How can a binder cover a sheet of exposed aromatic rings while accommodating the charged side chains around them? That is the problem posed by our target, a cold-shock DNA-binding domain protein from Desulfovibrionaceae.

Target sequence: MSLKGVVSWFNDIKGFGFIVDEAGRDIYVHYSEVLRDGFKTLNVGEKVVFEVIDEDTAPKATAVRIINY

Our first lead is a helical minibinder of 78 residues: SPKAQVDALKTVDEMRRGLDAAIVRIKELRKEGRSPEDKGRVQIAADLAREAAKYLDKGDIRKFRILLAVILELEQMV

Every structure and outcome here is computed, and none is measured in an experiment. Each variant adds one mutation to the current lead, and only improvements are carried forward.

## L67G

True or false: the L67G variant is predicted to bind less tightly than the current lead?

Result: True, predicted binding weakens. L67, on binder helix 4, rests against the target's F18 and Y28. Glycine probably leaves those rings uncovered and may also loosen the helix, though the variant cannot be placed reliably on the target.

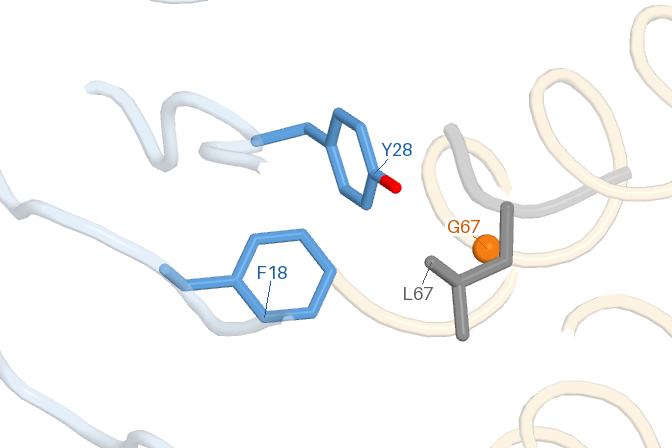
L67G beside target F18 and Y28, with the old side chain in gray, the new residue in orange and target residues in blue. Here and below, any dashes link polar atoms that lie close in one sampled model; the text counts only contacts that most of the models share.

## L48Y

Before L48Y goes on the order sheet, should we expect it to hurt binding?

Result: Yes, modelled binding suffers. L48, on binder helix 3, lies against target F16 and Y28. No dependable binding mode emerges with tyrosine, which may be too bulky or too polar for that space.

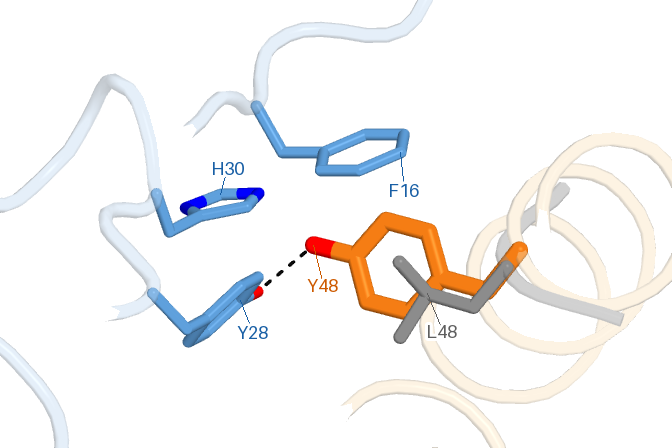
L48Y with target F16, Y28 and H30.

## I44K

Does I44K leave the target more firmly bound in the prediction?

Result: No, predicted binding is about as firm, so isoleucine stays. Both residues touch target H30 from binder helix 3, suggesting that the hydrocarbon stem of lysine can stand in for isoleucine.

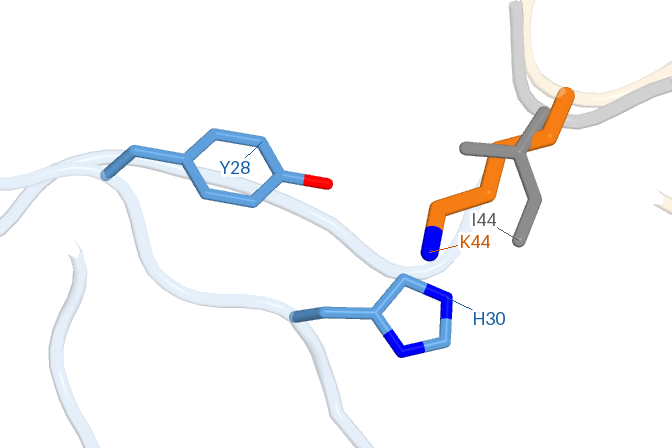
I44K with target Y28 and H30.

## K63L

How would you categorise K63L: predicted to enhance affinity, reduce it or leave it alone?

Result: Predicted affinity falls sharply. K63, on binder helix 4, leans on target F18 and D26 and forms a salt bridge with the latter. Leucine cannot supply that charge, a likely reason for the loss, although its own placement is uncertain.

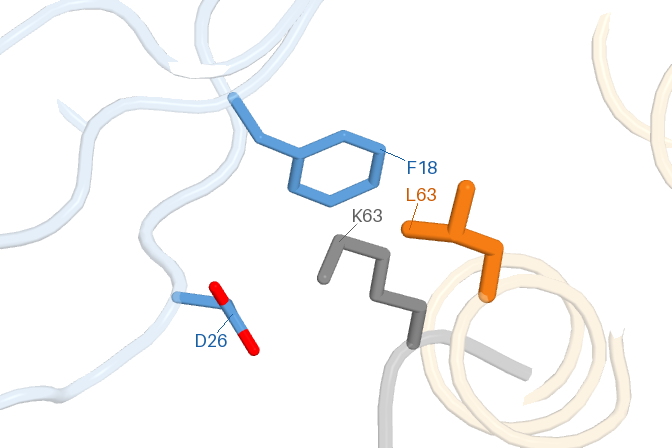
K63L with target F18 and D26.

## I66E

True or false: I66E loosens computed binding relative to the current lead?

Result: True, computed binding is far weaker. I66, on binder helix 4, contacts target F18, D26 and P59. The variant's position is unresolved, but glutamate would plausibly repel D26 and make a poor partner for the nonpolar ring.

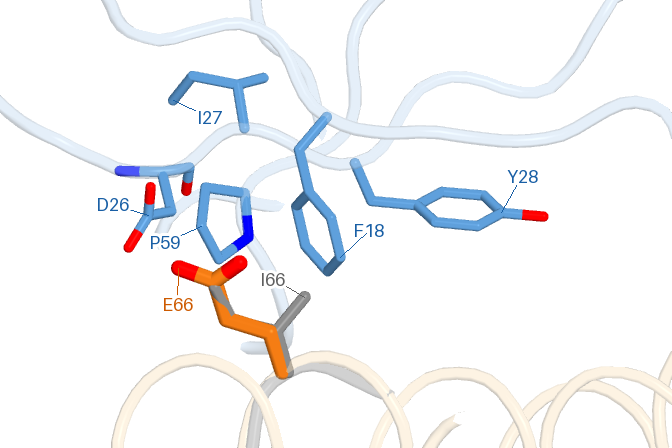
The I66E variant laid onto the earlier design's pose, with target F18, D26, I27, Y28 and P59.

## I66Y

Suppose we order I66Y: is binding expected to suffer?

Result: Yes, predicted binding suffers badly. Again, no trustworthy arrangement replaces the isoleucine's contacts. Since tyrosine is uncharged, repulsion cannot explain both results, and the position seems to prefer a compact, nonpolar side chain.

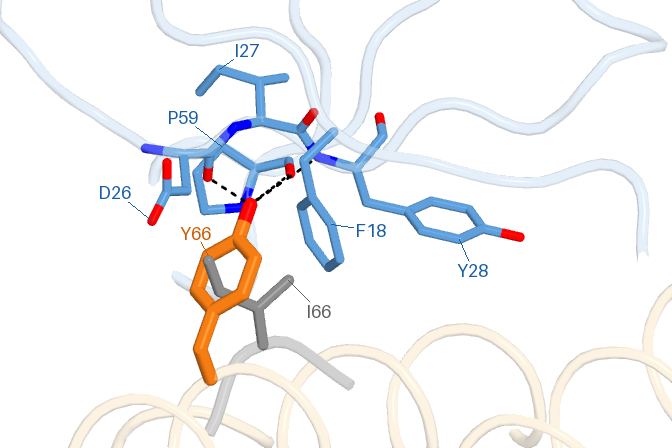
I66Y with target F18, D26, I27, Y28 and P59.

## E75M

Would you expect the E75M variant to hold the target more firmly than the current lead does?

Result: No, the modelled hold is much the same, and glutamate stays. Neither residue makes lasting contact with the target from this spot on helix 4. Elsewhere, binder K3 gains a backbone-to-backbone hydrogen bond with target D56, while binder I66 loses touch with target P59.

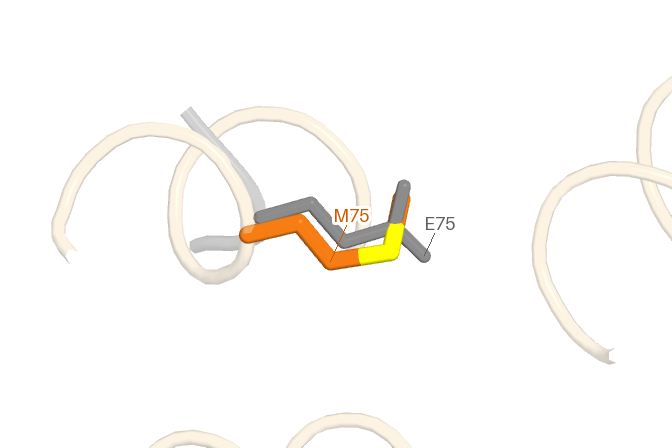
E75M, with no target residue close enough to be drawn.

## L67V

Where does L67V belong in the predictions: affinity-enhancing, affinity-reducing or neutral?

Result: It is predicted to be affinity-reducing. Valine is nonpolar but shorter than leucine and less comfortable in a helix. It may fail to span target F18 and Y28, though the modelled complex is too uncertain to show this.

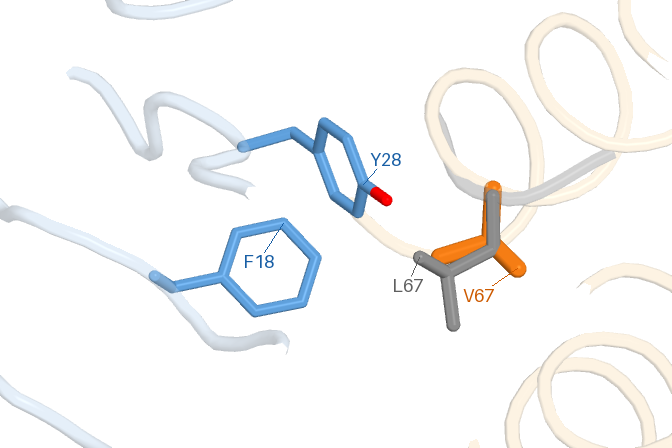
L67V with target F18 and Y28.

## Y55F

True or false: the Y55F variant is modelled to bind less tightly than the current lead?

Result: False; it is predicted to bind far more tightly and becomes the current lead. On binder helix 3, tyrosine contacts target F18, whereas phenylalanine reaches both W9 and F18. Binder P2 also picks up target T57. Shedding the hydroxyl, which is costly to bury, probably lets the ring settle among the target's aromatics.

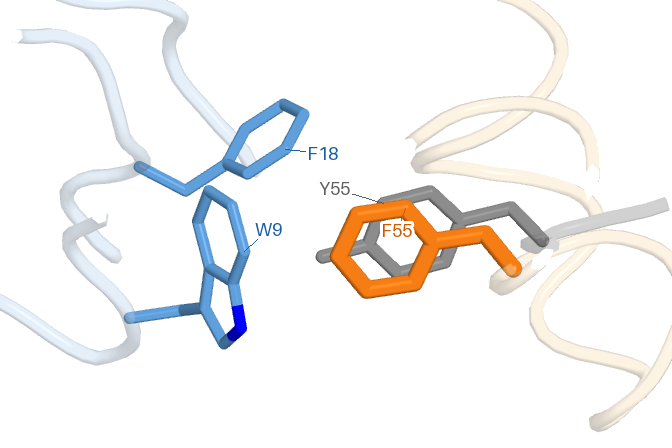
Y55F with target W9 and F18.

## L67D

Before we order L67D, is it predicted to harm binding?

Result: Yes, predicted binding drops steeply. The binder sits differently, with D67 forming a salt bridge to target K14 in place of leucine's packing against F18 and Y28. Together with glycine and valine, this suggests that those rings need a nonpolar partner with enough reach.

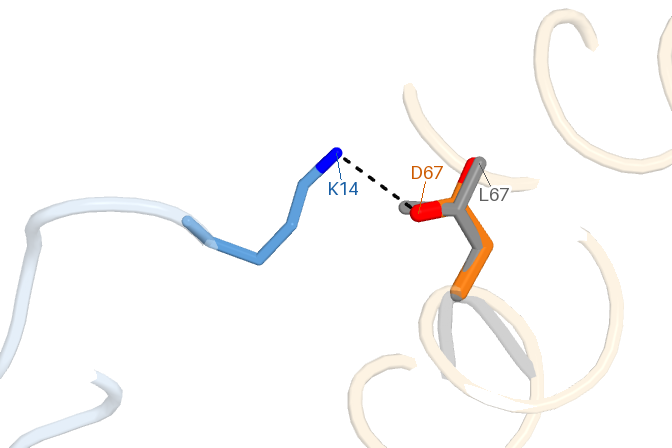
L67D with target K14, the old binder laid onto the new pose.

## F55V

What is your guess for F55V: is the target held more firmly in the model?

Result: No, far less firmly, by prediction. Valine keeps neither of phenylalanine's contacts with target W9 and F18, presumably because it is too short. Binder P2 also loses target T57, and binder L67 loses target Y28.

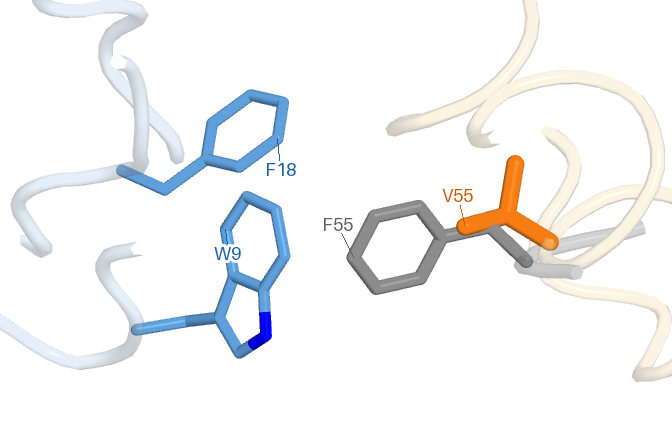
F55V with target W9 and F18.

## I44L

Which category fits I44L: higher, lower or unchanged predicted affinity?

Result: Predicted affinity is higher, and I44L joins Y55F in the current lead. In the preceding lead, isoleucine only grazes target Y28 and H30, while leucine settles against F16 and H30. The two are isomers, so the gain likely reflects shape, with leucine branching farther from the backbone.

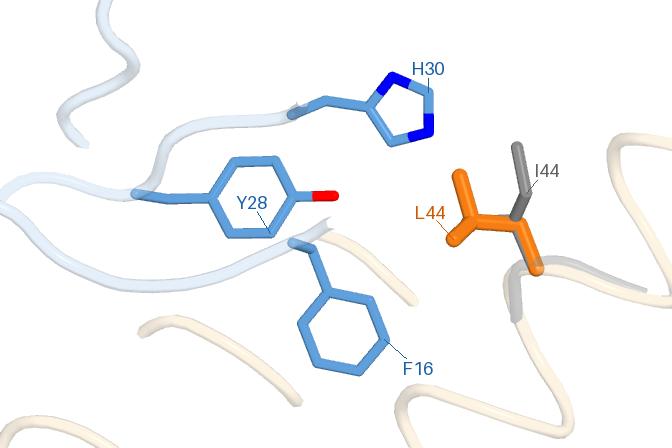
I44L with target F16, Y28 and H30.

## E51D

True or false: E51D weakens predicted binding?

Result: False; predicted binding is roughly equal, and glutamate stays. On binder helix 3, either acid lies against target W9 and F16 and hydrogen-bonds to N11. Aspartate adds a salt bridge with target K14, but binder L44 loses target F16, so the changes may cancel.

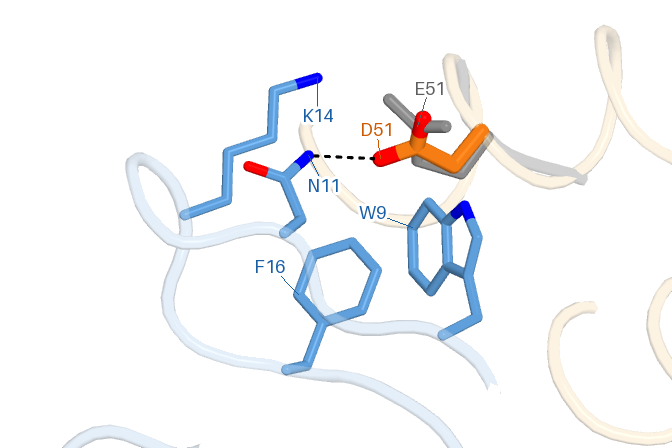
E51D with target W9, N11, K14 and F16.

## D47R

If D47R goes on the order sheet, should we expect a cost in binding?

Result: Yes, the computed cost is large. D47, on binder helix 3, forms a salt bridge with target K14; arginine still touches that lysine but shares its charge. Binder E51 now pairs with K14 and gives up its hydrogen bond to target N11, binder K54 comes near K14, and binder L44 loses target F16. Crowded positive charge is the likely cause.

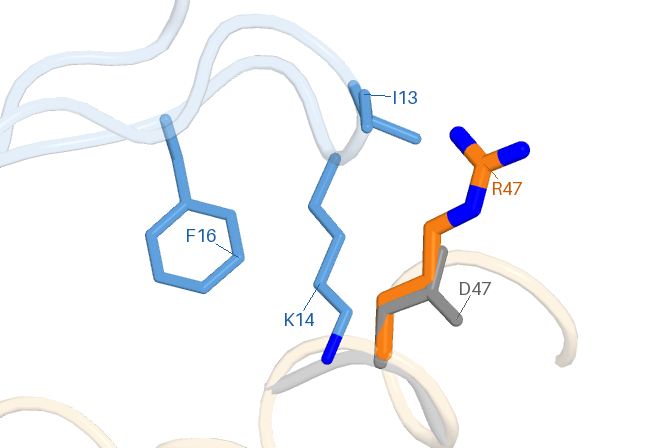
D47R with target I13, K14 and F16.

## E73N

Do you think E73N gives a firmer predicted grip than the current lead has?

Result: No, the predicted grip is about the same, so the mutation is set aside. On binder helix 4, asparagine keeps glutamate's contact with target T57 but loses the salt bridge to target K60. That bridge apparently adds little overall.

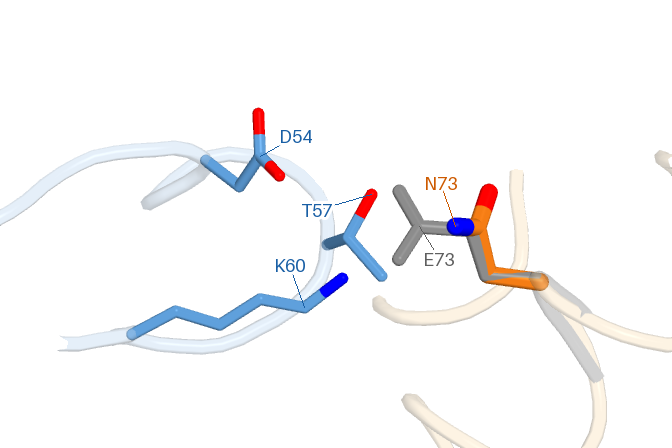
E73N with target D54, T57 and K60.

## A69I

How would you class A69I for computed affinity: enhancing, reducing or neutral?

Result: It enhances computed affinity and is carried forward. On binder helix 4, alanine only brushes target T57 and A58, whereas isoleucine rests against A58, probably filling space beside that loop. Binder E73 loses target T57, and binder R50 no longer sits near the like-charged target K14.

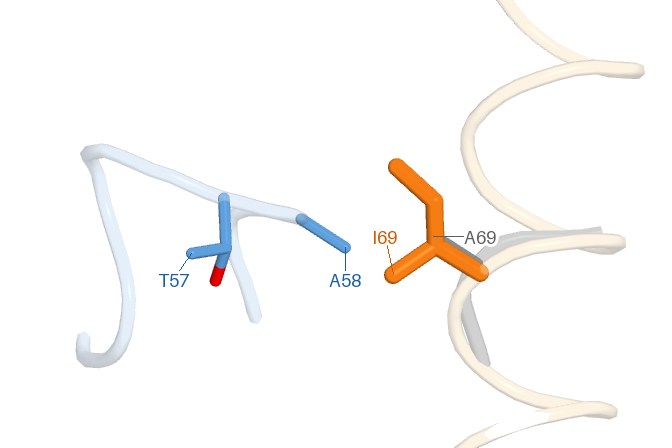
A69I with target T57 and A58.

## What does this target want?

The best design overall carries I44L, Y55F and A69I: SPKAQVDALKTVDEMRRGLDAAIVRIKELRKEGRSPEDKGRVQLAADLAREAAKFLDKGDIRKFRILLIVILELEQMV

It is predicted to bind far better than the start, and its interface is modelled with confidence.

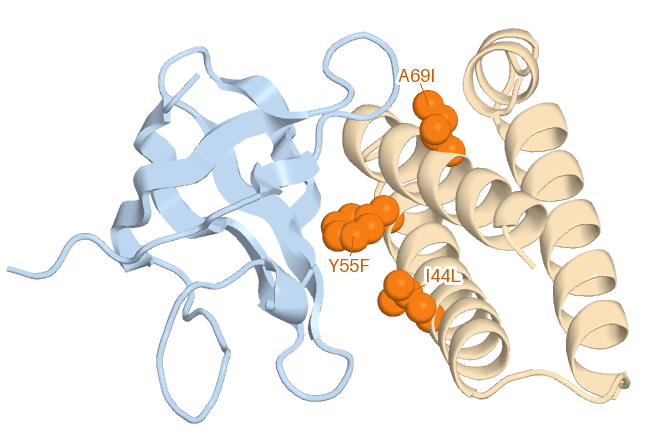
The final complex, with the target in pale blue, the binder in pale orange and side chains that differ from the start as orange spheres.

The predictions favor a closely fitted nonpolar face on binder helices 3 and 4, covering target W9, F16, F18 and Y28. That means phenylalanine at binder position 55, leucine at 44, 48 and 67, and isoleucine at 66, with another isoleucine at 69 reaching the neighboring loop.

Around that face, they favor complementary charges: an acid at binder position 47 for target K14, and lysine at 63 for target D26. Binder position 51 accepts either acid, 73 tolerates asparagine, and 75 tolerates methionine.

They disfavor removing the charge at 63 or reversing it at 47, placing acids at 66 or 67, shortening 55 or 67, and using tyrosine at 48, 55 or 66.